The target is the viral histone-like protein from Psittacicella.

Target sequence: MSKELELNKTSVNELLTVKELLTLFKNNLKESGNASLVKLSDDEEFVRQLLDTWVESLKASLLAGRKVRVHNLGSFATKYRPERKFSNPLTGSVSTAPAHVNVAFTSSKTLKDLVSSNENLVKAHKDFEEKKATK

Starting binder sequence: SMSLPEKIKLVIDAFADIMASRFNEVRRSGGDGGDDDDDAALDMLDAMSNFLAFLARFLSRNGLSLDALRS

The two are predicted to dock like this:
Amino acid sequence: MSKELELNKTSVNELLTVKELLTLFKNNLKESGNASLVKLSDDEEFVRQLLDTWVESLKASLLAGRKVRVHNLGSFATKYRPERKFSNPLTGSVSTAPAHVNVAFTSSKTLKDLVSSNENLVKAHKDFEEKKATK
Amino acid sequence: SMSLPEKIKLVIDAFADIMASRFNEVRRSGGDGGDDDDDAALDMLDAMSNFLAFLARFLSRNGLSLDALRS
């Protein structure tokens, strides 16, 4: 009897562990309505290898410089950040932030709309910020 | 319990079912316009190509090749 993951409760800023994500993936396969995916859902190690392979596919694509669009979720890309120089007006010293590449995510309109219209998520964030402010 | 080739066959079968379902959705909505039909066909071709690349990577991680599955 597996422990149920409680994603029906909104929990802002709490880490979802890799094991919890795997449980969600297995449950989604079980509830998919596809007979083959349902059969596969009971084999945790095999399902973990599917998930890991997808993650490695994304990483490899980004390392090759490719923009990766995930339908209904968003796009991942690498972005060049040029060298930046700035001076401290009090000391006249110059600091340099070296050029680098980072990874950027841009959400799809579909996901952005779902998130922005989720009143429970907005309320949970407001409650979280209020607790931080009250000490 | 299922062998690794049997599990891989289930993955291939699931993908085939998903692609067939997407094809039927395109056919049902295909009276709208040619540009939407062309985009859907390109999306399906991309999905097939991505699936083959994913499968090749998955098999490589498990010490197999696509040729091994054909025998």

All structures and binding effects described here are inferred by computation, not observed in experiments.

The first design makes the edit L4R in the binder's first helix, where Leu4 rests against target Phe46. The variant's predicted affinity is lower than that of the starting design, which remains the working design. No reliable bound structure emerges; a charged side chain probably replaces a nonpolar contact poorly.

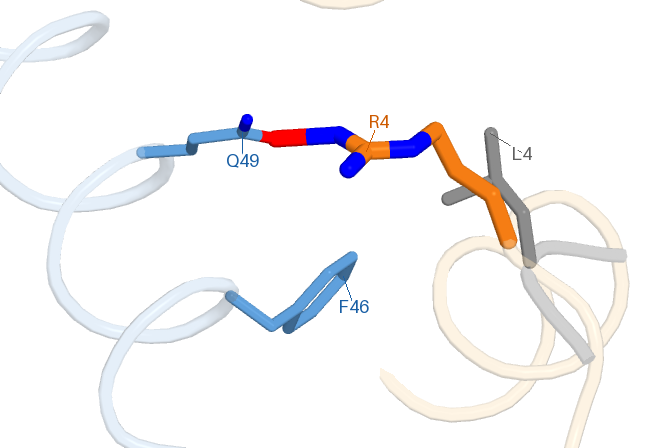
L4R near target Phe46 and Gln49, with the old side chain in gray, the new one in orange and target residues in blue. Only one of the repeated predictions is pictured each time, with dashes for its possible hydrogen bonds; the discussion ignores those that don't recur across predictions.

V11I alters a first-helix valine that contacts target Phe46 and Leu50. The modelled complex forms less readily, and the edit is dropped. Its geometry is uncertain, but since isoleucine is also hydrophobic, the extra bulk may be the difficulty.

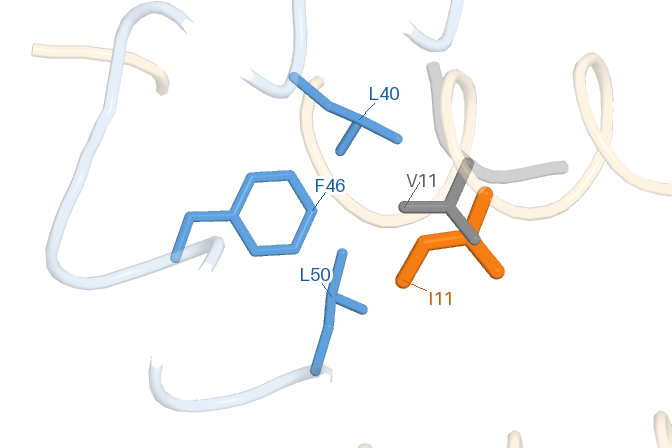
V11I with target Leu40, Phe46 and Leu50.

The next design pairs L4V with F58N. Leu4 meets target Phe46, while Phe58, in the binder's second helix, lies against target Phe46, Gln49, Leu50 and Thr53. The pair is computed to hurt binding and is discarded. The binder cannot be placed with confidence, and either edit could cost hydrophobic contact.

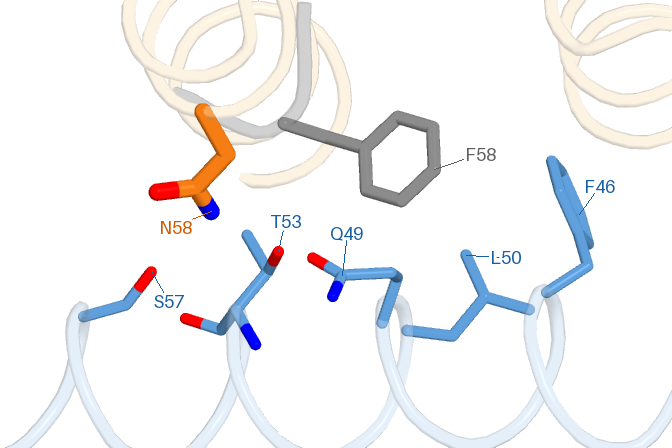
F58N, laid onto the earlier design's pose, with target Phe46, Gln49, Leu50, Thr53 and Ser57.

V11A and R57D change the valine beside target Phe46 and Leu50 and a second-helix arginine that runs along target Thr53, Glu56 and Ser57. Their predicted effect is weaker binding, so neither is kept. With no dependable model, both lost packing at position 11 and repulsion from target Glu56 remain possible causes.

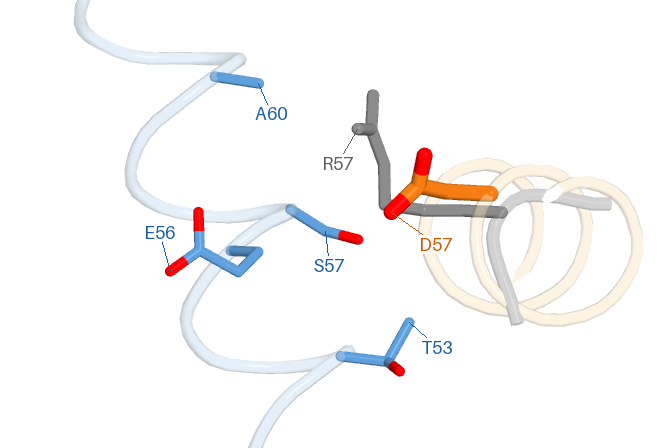
R57D with target Thr53, Glu56, Ser57 and Ala60.

V11K is combined with R61N, which replaces a second-helix arginine hydrogen-bonded to target Gln49 and Thr53. Predicted affinity is lower than the working design's, and the pair is set aside. The binding mode is unresolved. Lysine may bury a charge against target Phe46 and Leu50, and asparagine may be too short to reach the arginine's partners.

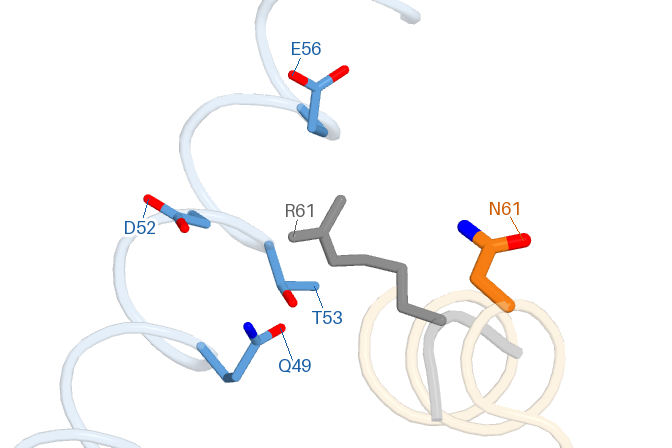
R61N, laid onto the earlier design's pose, with target Gln49, Asp52, Thr53 and Glu56.

A14N and R57Q replace the first-helix alanine touching target Leu37 and the arginine along target Thr53, Glu56 and Ser57. The complex is predicted to form less readily, and both are dropped. No trustworthy structure results. A polar amide may suit the leucine poorly, though the two edits cannot be separated.

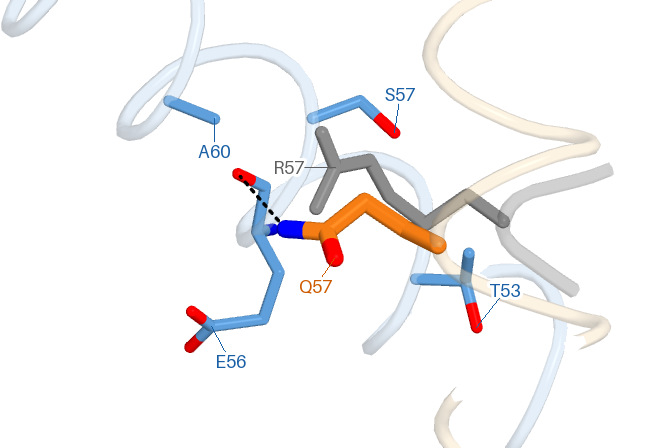
R57Q with target Thr53, Glu56, Ser57 and Ala60.

A53V changes a second-helix alanine that has no consistent contact with the target. The edit is computed to help binding, and this becomes the working design. Val53 reaches target Ser57, and binder Asn50 gains a hydrogen bond to the backbone of target Arg69, while binder Arg57 loses touch with target Thr53 and Glu56. The larger side chain plausibly fills a gap.

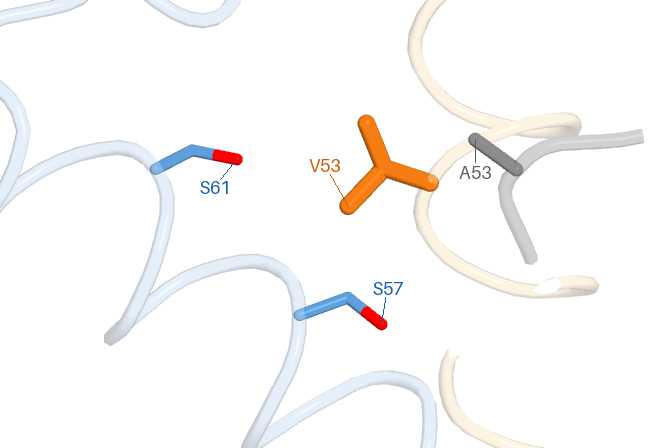
A53V with target Ser57 and Ser61.

F58E replaces the ring lying against target Phe46, Gln49, Leu50 and Thr53. The expected effect is much weaker binding, and the edit is rejected. The model offers no firm placement, but burying a carboxylate against this partly hydrophobic surface would probably be costly.

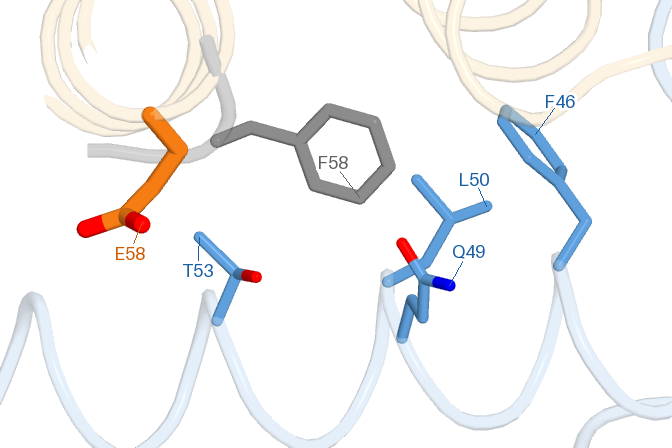
F58E, laid onto the earlier design's pose, with target Phe46, Gln49, Leu50 and Thr53.

N50F replaces the second-helix asparagine bonded to the backbone of target Arg69. Predicted affinity is higher than the working design's, and the edit is carried forward alongside A53V. Phe50 nestles against target Trp54, Ser57, Leu58 and Val68, and binder Arg61 gains a salt bridge to target Asp52. Covering this largely nonpolar patch seems worth more than the lost hydrogen bond.

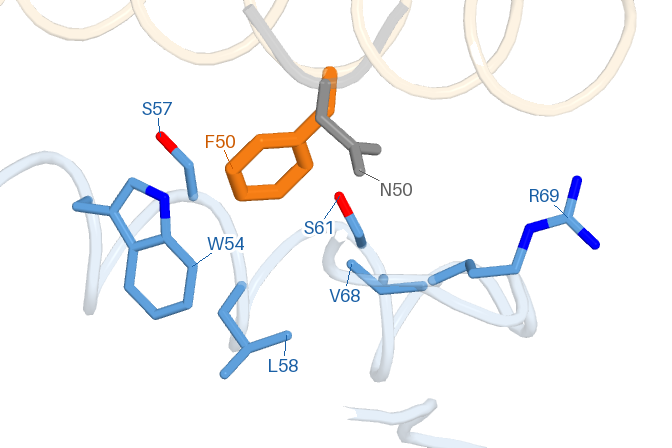
N50F with target Trp54, Ser57, Leu58, Ser61, Val68 and Arg69.

L4K returns to the leucine resting on target Phe46. The modelled complex forms far less readily, so Leu4 stays. As with arginine, no reliable structure emerges, which suggests that a long, charged side chain cannot stand in for leucine here.

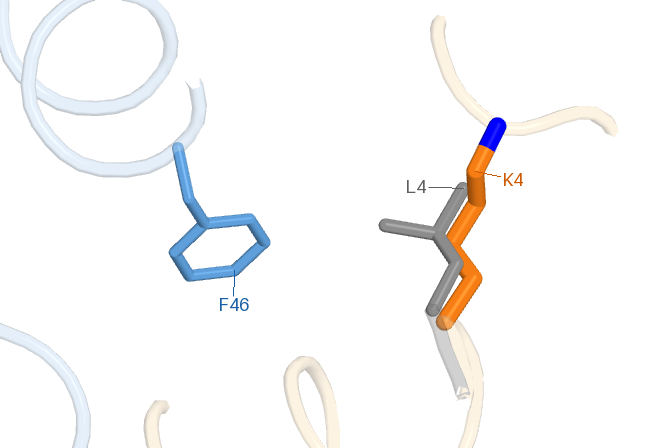
L4K with target Phe46.

L42M and F58Y alter a second-helix leucine that only grazes target Arg69 and the ring against target Phe46, Gln49, Leu50 and Thr53. Together they are computed to hurt binding severely, and neither is retained. The arrangement is uncertain. Tyrosine's hydroxyl may be hard to accommodate, but methionine could also be responsible.

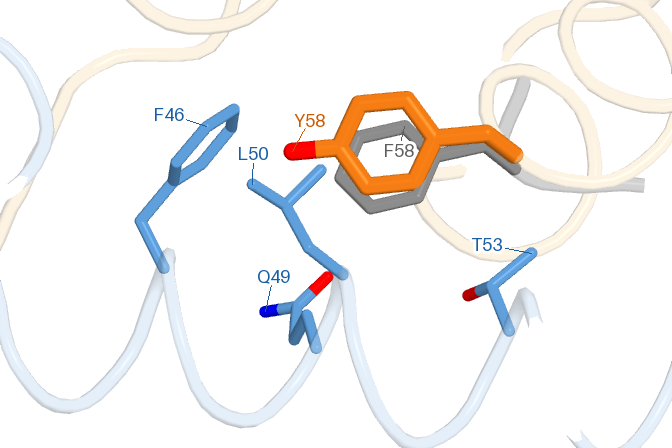
F58Y, laid onto the earlier design's pose, with target Phe46, Gln49, Leu50 and Thr53.

L42S and F58L change the same two binder residues. Their predicted effect is stronger binding, and both enter the working design. Ser42 hydrogen-bonds to target Arg69, while binder Leu58 keeps contact with target Gln49, Leu50 and Thr53. It no longer reaches target Phe46, which binder Ile8 now touches, and binder Arg61 loses its bridge to target Asp52. The gain could come from the new hydrogen bond, a better hydrophobic fit or both.

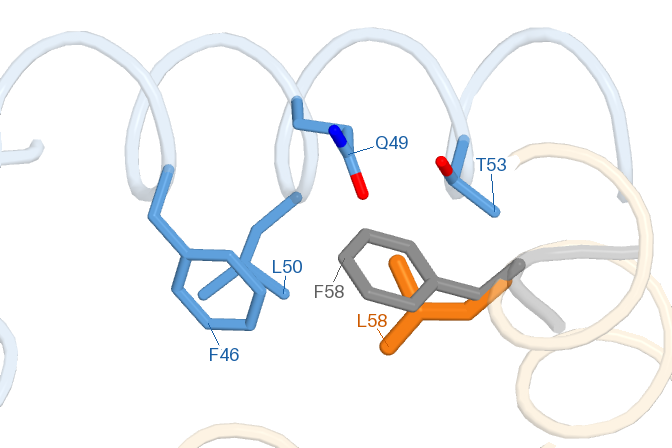
F58L with target Phe46, Gln49, Leu50 and Thr53.

R61K replaces an arginine that now contacts target Gln49, hydrogen-bonds to Thr53 and forms a salt bridge with Glu56. Predicted affinity is about the same as the working design's, so Arg61 is retained. Lysine preserves the first two interactions without the salt bridge, suggesting that the bridge adds little.

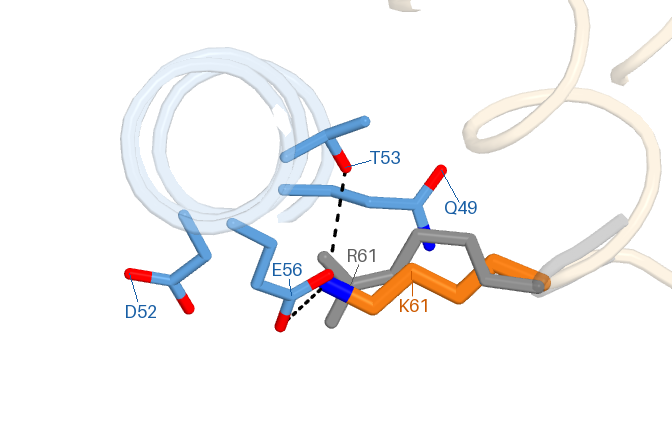
R61K with target Gln49, Asp52, Thr53 and Glu56.

V11F and F54R alter the valine beside target Phe46 and Leu50 and a second-helix ring against target Leu50, Thr53 and Trp54. The complex is predicted to form far less readily, and the pair is discarded. No convincing bound structure is found. Phenylalanine may crowd position 11, and arginine would bring a charge into the hydrophobic center.

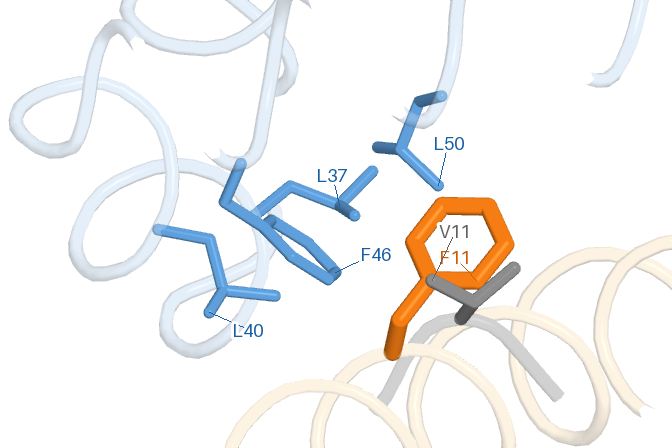
V11F with target Leu37, Leu40, Phe46 and Leu50.

I8V shortens a first-helix isoleucine touching target Phe46. The edit is computed neither to help nor to hurt binding appreciably, and Ile8 stays. Val8 only brushes that ring, but binder Leu58 now contacts it, perhaps compensating. Binder Leu58 and Arg61 both stop packing against target Gln49.

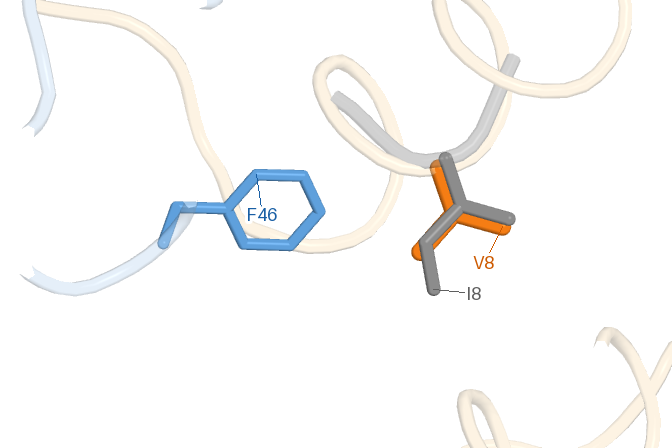
I8V with target Phe46.

S42N and L58K replace the serine bonded to target Arg69 and the leucine against target Gln49, Leu50 and Thr53. The expected effect is much weaker binding, and neither is adopted. The complex is poorly defined. A charge at position 58 is a plausible cause, given F58E, although the serine edit may contribute.

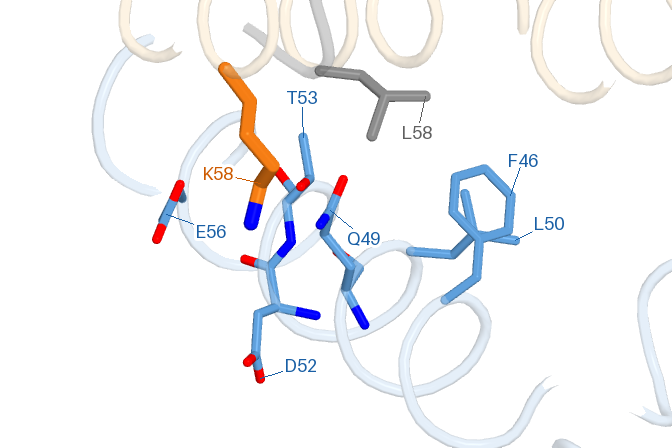
L58K, laid onto the earlier design's pose, with target Phe46, Gln49, Leu50, Asp52, Thr53 and Glu56.

D17E lengthens a first-helix aspartate hydrogen-bonded to target Asn34. Predicted affinity is essentially unchanged from the working design's, and Asp17 is kept. Glutamate makes the same bond, so this loop contact apparently tolerates either length.

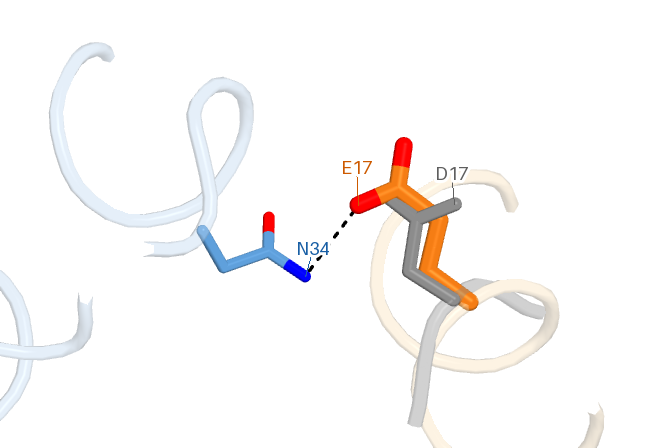
D17E with target Asn34.

The best design overall carries L42S, N50F, A53V and F58L. It is predicted to bind far better than the starting design, with a confidently modelled interface.

Final binder sequence: SMSLPEKIKLVIDAFADIMASRFNEVRRSGGDGGDDDDDAASDMLDAMSFFLVFLARLLSRNGLSLDALRS

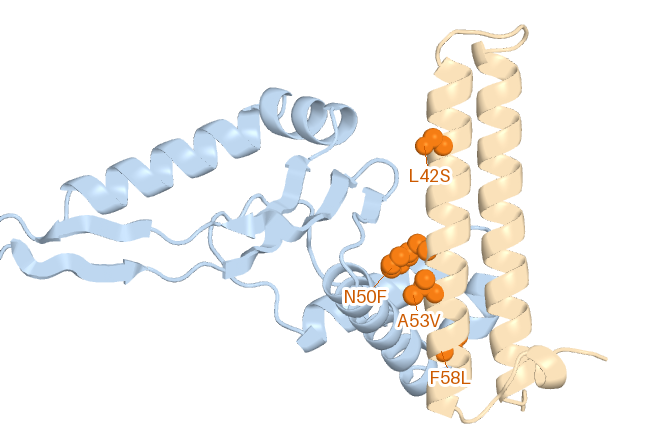
The final complex, with the target in pale blue, the binder in pale orange and side chains that differ from the start as orange spheres.

For this target, the predictions favor hydrophobic coverage of Phe46, Leu50 and Trp54. In the binder's first helix, Leu4, Ile8 and Val11 meet target Phe46, while Leu10 and Ala14 cover target Leu40 and Leu37. Position 8 tolerates valine, whereas position 11 appears restrictive, although only isoleucine is tested there alone. In the second helix, the models favor Phe50 against target Trp54, Leu58 and Val68, Val53 against target Ser57, and Phe54 and Leu58 against target Leu50 and Thr53.

Polar side chains suit the margins. Binder Ser42, Asp43 and Asp46 engage target Arg69, and binder Lys7 pairs with target Asp43. Either acidic residue serves at binder position 17, and either arginine or lysine at 61. The predictions argue against positive charge at position 4, added bulk at 11 and charge at 58, with less certain evidence, from paired edits only, against replacing Ala14, Phe54 or Arg57.